A nanobody against a lumazine-binding protein

A protein surface that mixes apolar side chains, charged groups and exposed backbone poses a double problem. A binder gains by covering the apolar parts, but each polar group it buries gives up water and needs a new partner. The site considered here is such a surface, formed by helices, strands and loops of a lumazine-binding protein from Pseudomonadota, and the binder is a nanobody.

The target sequence, which may be one domain of the protein, is: MAQAENAPSNPQVTSNKTVSKSTYVEDYQAITEVLNKYIEGCKQAKSSIMKSAFNEHATMYSVGADGKLAGGAIPILFEGIDKDFRPSPDAQAAITRIEIVGNAASARIDANAMSGIAFTDFFHLLKVEGKWTVVSKIFQTHPAP

The starting nanobody is: QVQLQESGGGLVQPGGSLRLSCAASGFTSGFRMIYWVRQAPEKGLEWVSTIFVFNGFTYYKESVKGRFTVSRDNAKNTLYLQMNSLKPEDAAQYYCATYSRDDKGERFDYRGQGTQVTVSS

Backbone model:
């Protein structure tokens, strides 16, 4: 009586890290959910919607029209969303790029009519303790012609 | 607390120029937008321009693009609206304005007393 239990009947040996493809899809979906919290927080002008998308050490920077650096720790975004933005039901925003390498990712969001502002965001994300979180935002507002 | 005061209005001929000032104080953080708005007789408030104080970028109503310019003094207490090539339809009371929301989400609007711009031949 021959036992087949000694023969590898599935490709487990050849697939010991084949989860890379399925991990990519799961990571992509998780990053998309994180970025959608940011977009929805902007649209509703409510930082409570977006806060969980950001690491507590996250930063936000841009270069101003005078060529100088503006920004700092991420709470400046949350204060601005709550106090200075207005709900923008007609805003258009899209996640236009996501790249993922292991536990690191970059993304791009393009937005129009978001509290009267058009901007492009570049995000860097890390998967920290199993959870994707934004650690850096830099952005460009689109000036009038 | 936010305080806004406009000045620099006056009478000008069509094609002339004026420079309005907005003395602004009481800002606690830089993620604020400040607007120029105007009101002509028999019309509601009309948005003219916005400056995003965080990075200094500006936006304009289409009918004033190329004629009006918003700028900010680096001392950060004064905003300007340079109005060139003025037309009769630009005649209005001009205000600088902003808003914020409190911890409960209630919106508070702020503006000054305004300054009158009159355009006549």
């Amino acid at each position: 009586m021959a036992q087949a239990e000694n023969a590898p009947s599935n490709p487990q040996v050849t697939s010991n890290k084949t989860v890379s493809k399925s991990t990519y899809v799961e990571d992509y979906q998780a990053i998309t959910e994180v970025l959608n919290k940011y977009i929805e927080g902007c649209k509703q002008a409510k930082s409570s919607i977006m806060k969980s998308a950001f690491n507590e050490h996250a930063t936000m920077y841009s270069v101003g029209a005078d060529g100088k650096l503006a920004g700092g720790a991420i709470p400046i975004l949350f204060e601005g969303i709550d106090k200075d933005f207005r709900p923008s039901p007609d805003a258009q925003a899209a996640i236009t790029r996501i790249e993922i390498v292991g536990n690191a990712a970059s993304a791009r969001i393009d937005a129009n009519a978001m509290s009267g502002i058009a901007f492009t965001d570049f995000f860097h994300l890390l998967k920290v303790e199993g959870k994707w979180t934004v650690v850096s935002k830099i952005f460009q507002t689109h000036p009038a012609p | 607390q936010v305080q806004l005061q406009e000045s620099g209005g006056g009478l000008v001929q069509p094609g002339g120029s004026l420079r309005l000032s907005c003395a602004a104080s009481g800002f606690t953080s830089g993620f604020r937008m400040i607007y120029w708005v105007r009101q002509a007789p028999e019309k509601g408030l009309e948005w003219v321009s916005t400056i995003f104080v965080f990075n200094g970028f500006t936006y304009y109503k289409e009918s004033v693009k190329g004629r009006f310019t918003v700028s900010r003094d680096n001392a950060k207490n004064t905003l300007y609206l340079q109005m060139n090539s003025l037309k009769p339809e630009d005649a209005a009371q001009y205000y600088c304005a902003t808003y914020s929301r409190d911890d409960k989400g209630e919106r508070f609007d702020y503006r000054g007393q305004g300054t009158q711009v009159t355009v006549s031949s």

Every structure and outcome below reflects how a predictive model sees the interface, and none is a laboratory measurement. Residues are numbered sequentially along each chain, without an antibody numbering scheme. Each round makes substitutions in the parent sequence, the best design so far, and is judged against it. The starting nanobody cannot be placed on the target with confidence.

Round 1 makes F31N in the binder's CDR1, which is predicted to weaken binding. A large aromatic side chain gives way to a small amide with less apolar surface to bury. Neither version has a reliable placement, however, so no particular contact can be blamed.

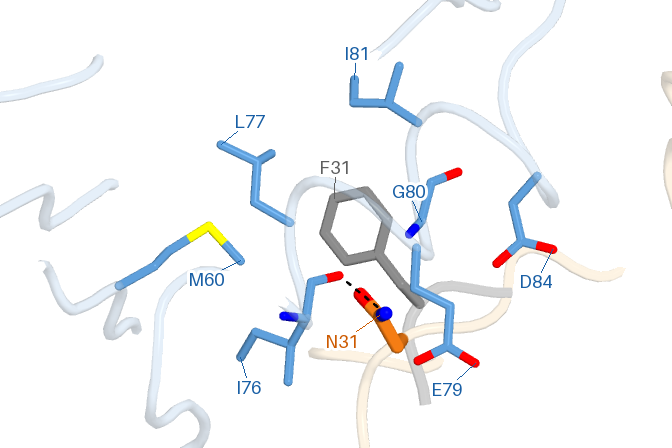
The F31N substitution, with the old side chain in gray, the new one in orange, and target residues including M60, L77 and D84 in blue. Each close-up shows one of several predicted models, with close polar atoms joined by dashes; a bond that most other predictions lack is treated as absent in the text.

Round 2 combines F52N and F57N in CDR2 with R101K in CDR3, and the set is predicted to impair binding. Two rings become amides, while a positive charge is kept on a different group. Lost hydrophobic surface is a plausible cause, but the binding mode remains uncertain and the substitutions cannot be separated.

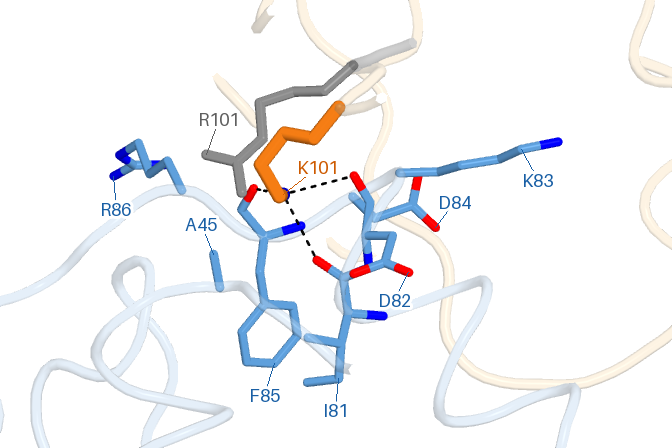
The binder's R101K substitution, shown with target residues including D82, K83 and D84.

In round 3, F54L and N55M in CDR2 and S100W in CDR3 are together predicted to be damaging. Leucine replaces a ring, and methionine and tryptophan replace small polar residues. The added hydrophobic bulk brings no well-defined complex.

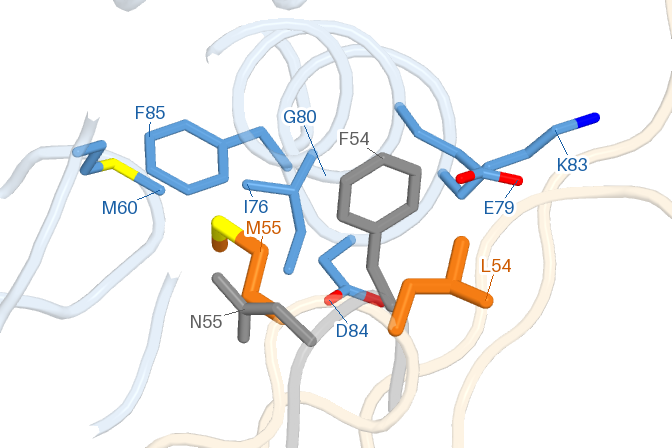
F54L and N55M, with the old binder laid onto the new pose and target residues including M60, I76 and F85.

Round 4 tests F57I alone, and this too is predicted to weaken binding. The CDR2 position stays apolar but trades a flat ring for a branched chain. Shape may therefore matter here, although there are no trustworthy contacts to confirm it.

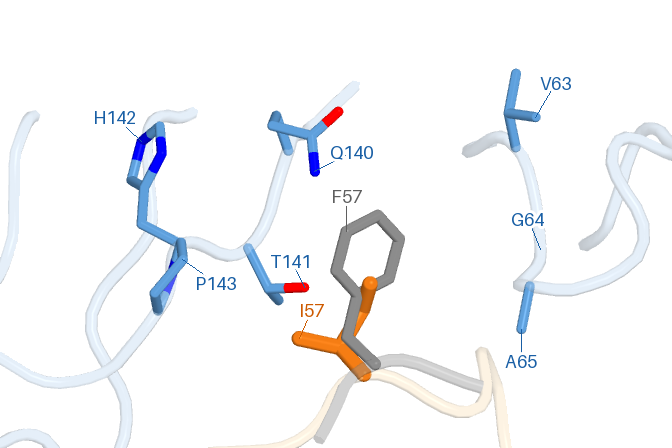
F57I in the binder, with target residues including G64, A65 and Q140.

Round 5 brings F54L and F57R in CDR2 together with S100I in CDR3, a combination predicted to impair binding. It removes two rings, adds a positive charge and replaces a hydroxyl with hydrocarbon. The nanobody still has no settled position, which leaves the result unexplained.

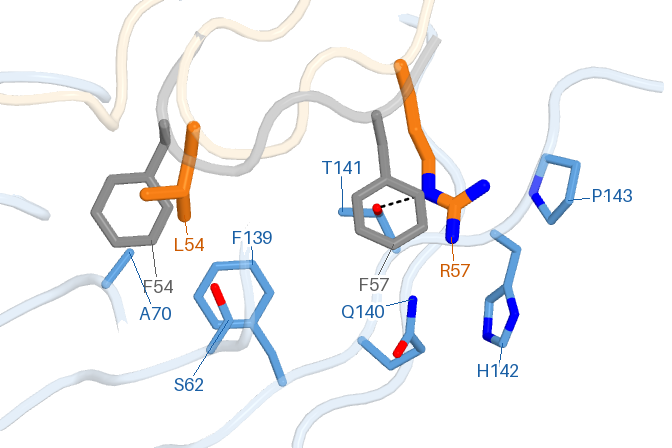
F54L and F57R, shown with target residues including A70, F139 and T141.

The substitution in round 6, F54Y, is predicted to be damaging. Tyrosine adds only a hydroxyl to this CDR2 ring. Such a group can be costly to bury without a partner, but with the placement unresolved this remains conjecture.

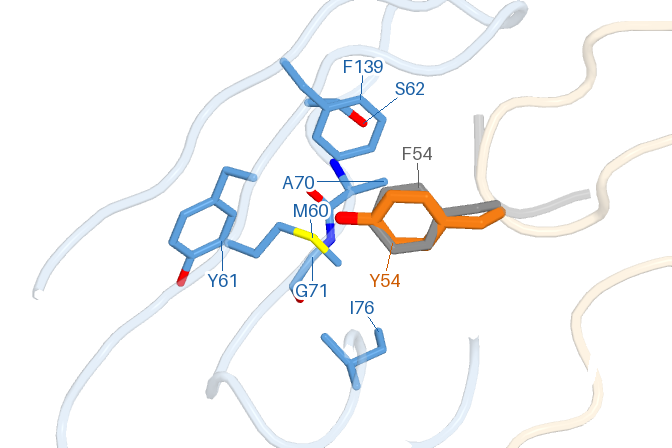
F54Y in the binder, with target residues including M60, A70, G71 and F139.

Round 7 joins S29N and M33D in CDR1 to R107Y in CDR3 and is predicted to weaken binding. Gaining an aspartate and losing an arginine make the loops more negative, yet no dependable contacts show whether charge is responsible. The starting design remains the parent sequence.

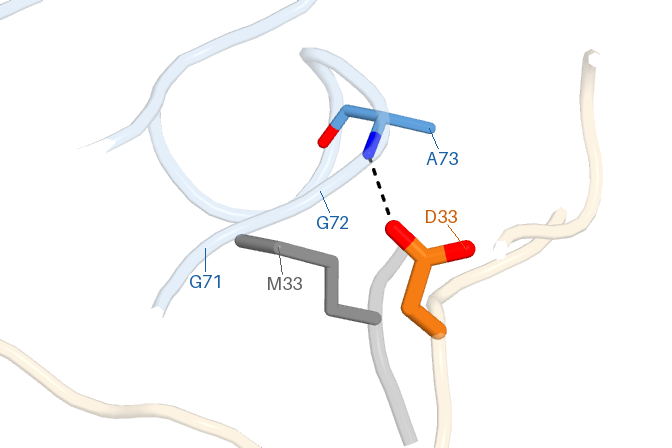
M33D, with the old binder laid onto the new pose and target residues G71, G72 and A73.

Round 8 makes R32A in CDR1, which is predicted to strengthen binding greatly. The nanobody now takes up a defined position, with the backbone of its A32 hydrogen-bonded to target D84. Arginine might seem the natural partner for an aspartate, but a backbone bond requires the loop itself to come close. A reasonable inference is that the long, charged side chain hinders this approach and a methyl group permits it. The R32A variant becomes the parent sequence.

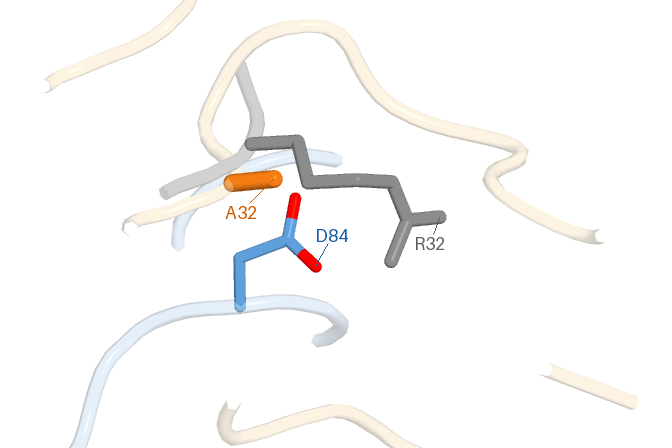
The binder's R32A substitution, shown with target D84.

In round 9, F57N in CDR2 is predicted to impair binding severely. In the parent sequence the ring rests against target G64 and A65, small residues that leave the backbone accessible to a flat side chain. Asparagine is shorter and more polar, and with it the complex loses its defined arrangement. The ring probably helps to hold CDR2 in place.

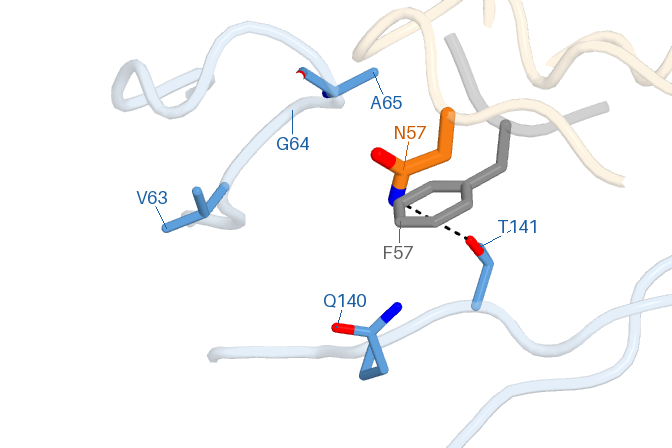
F57N in the binder, with target V63, G64, A65, Q140 and T141.

Round 10 changes the neighbouring CDR2 residue with G56Q, which is predicted to be highly damaging. The glycine only grazes target A65, yet with glutamine the whole placement becomes uncertain. So slight a contact hardly explains the loss. There may be no room for a side chain, or the loop may need a backbone conformation that glycine adopts most easily.

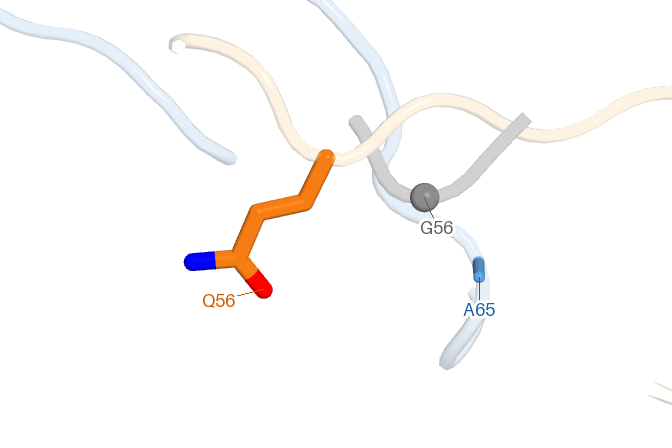
The binder's G56Q substitution, shown with target A65.

Round 11 combines F57N with S100T and R101K in CDR3, and binding is predicted to weaken sharply. In the parent sequence, binder S100 hydrogen-bonds to target D84, while binder R101 lies against target D82 and K83 and hydrogen-bonds to both. The variant has no reliable binding mode. Because F57N causes a large predicted loss by itself, the result says little about the two conservative substitutions.

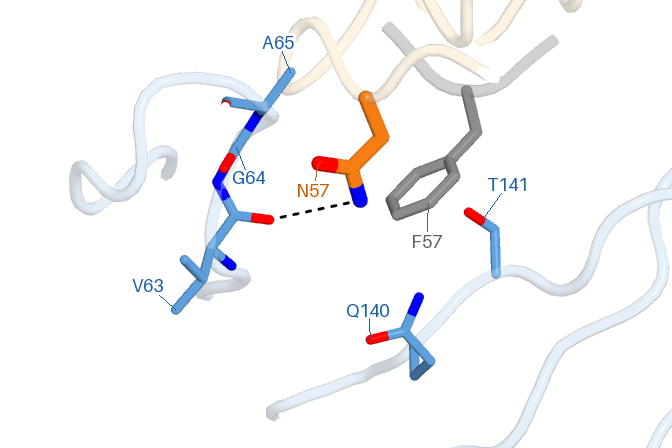
F57N, shown with target residues including G64, A65 and T141.

In round 12, the adjacent CDR3 substitutions Y99D, S100E and R101G are predicted to impair binding greatly. They remove the tyrosine that covers target F85, R86 and P87, the serine that bonds to target D84, and the arginine that lies along target D82 and K83. No convincing placement survives. Lost packing and repulsion between the new carboxylates and the target's aspartates are both plausible causes, though no single substitution can be blamed.

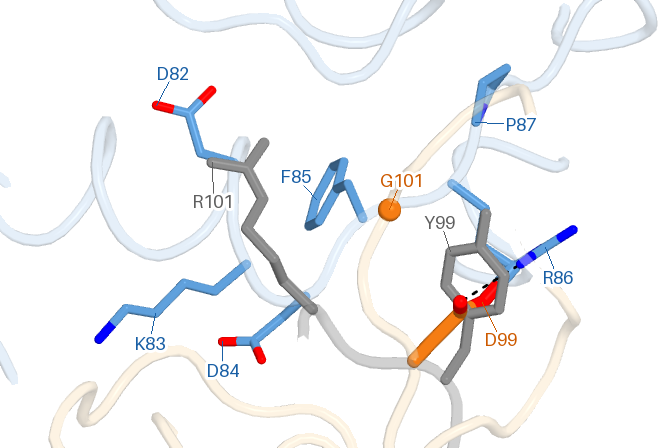
Y99D and R101G in the binder, with the target stretch from D82 to P87.

Round 13 tests G30S in CDR1, which is predicted to weaken binding. The glycine has no steady contact with the target, and the serine merely brushes target I76. The losses appear in CDR3, where Y99 leaves target P87, S100 loses its hydrogen bond to target D84, and R101 gives up a backbone hydrogen bond to target K83. This suggests that, in this sequence, a small change in one loop shifts the seating of another.

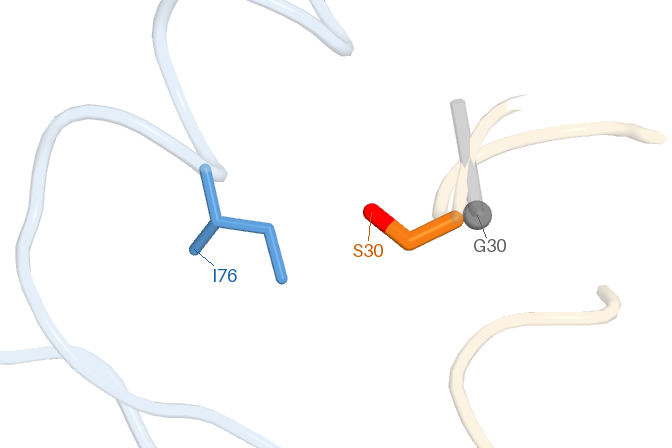
The binder's G30S substitution, shown with target I76.

Round 14 makes I34V in CDR1, F57N in CDR2 and R101K in CDR3, together predicted to be severely damaging. Binder I34 makes no lasting target contact, whereas binder F57 rests on target G64 and A65 and binder R101 engages target D82 and K83. The placement again becomes uncertain. F57N could account for this, so the effects of valine and lysine remain unknown, and the parent sequence still carries only R32A.

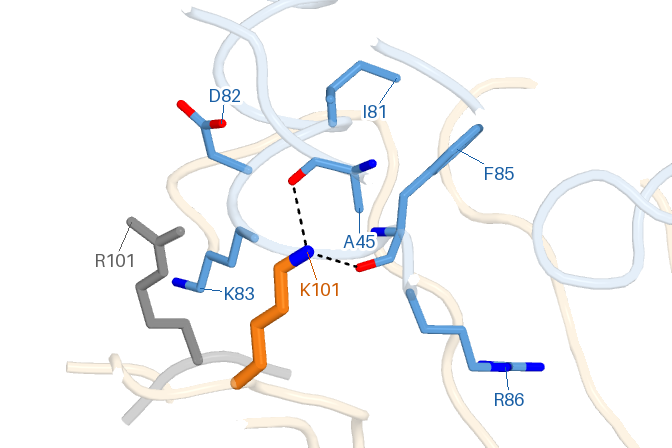
R101K in the binder, with target residues including I81, D82 and K83.

Round 15 makes G30S in CDR1, N55D in CDR2 and S100T in CDR3, together predicted to improve binding. Binder D55 keeps the asparagine's backbone-to-backbone bond with target A65 and its hydrogen bond to target T141, and now also packs against that threonine. Binder T100 retains a hydroxyl and the hydrogen bond to target D84, which the previously uninvolved position 30 now lightly touches. As in round 13, binder R101 loses a backbone hydrogen bond to target K83, although the bond between their main chains persists. Since G30S alone is unfavourable, its companions probably offset or alter its effect, but their shares cannot be assigned. All three substitutions are carried forward.

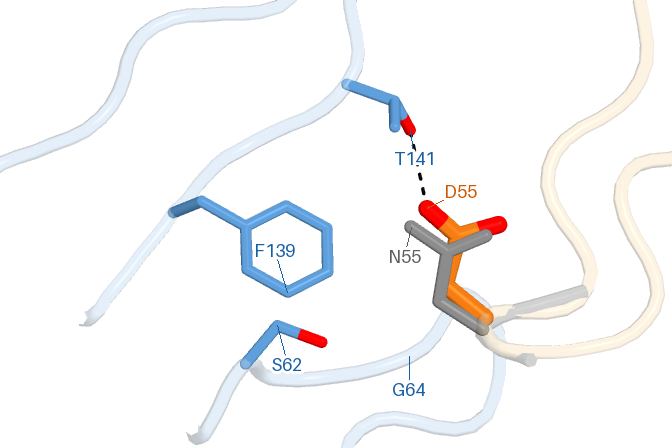
N55D in the binder, with target S62, G64, F139 and T141.

The best design overall carries G30S, R32A, N55D and S100T. It is predicted to bind far better than the starting nanobody, and its interface is modelled with moderate confidence.

Its sequence is: QVQLQESGGGLVQPGGSLRLSCAASGFTSSFAMIYWVRQAPEKGLEWVSTIFVFDGFTYYKESVKGRFTVSRDNAKNTLYLQMNSLKPEDAAQYYCATYTRDDKGERFDYRGQGTQVTVSS

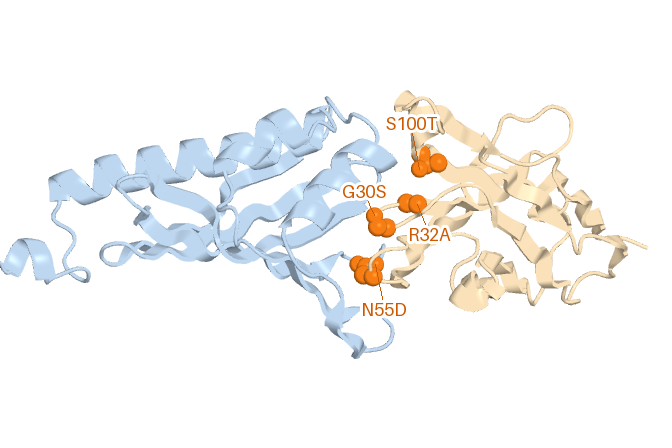
The whole final complex, with the target in pale blue, the binder in pale orange, and the side chains that differ from the start as orange spheres.

For this target, the predictions favor a binder that surrounds target D84 with neutral hydrogen-bonding groups, here the backbone of binder F31 and A32 and a small hydroxyl-bearing residue at position 100. Alanine in place of arginine at position 32 is the clearest gain. Charged side chains find partners nearby: binder R101 and R107 bond to the target backbone around D82, and binder D109 forms a salt bridge with target R86.

The favored designs pack mainly through aromatic rings. Binder F31 meets target M60, L77 and F85, binder F54 meets target M60, I76 and F139, binder F52 covers target I117 and T141, and binder Y99 lies on target F85 and R86. Binder D55 and Y59 add hydrogen bonds to target T141. The best-supported ring is binder F57, against target G64 and A65, with glycine preferred beside it at position 56. The predictions thus favor keeping these rings and avoiding arginine at 32, a long side chain at 56, a small polar residue at 57, and an acidic stretch at binder positions 99 to 101 facing the target's aspartates.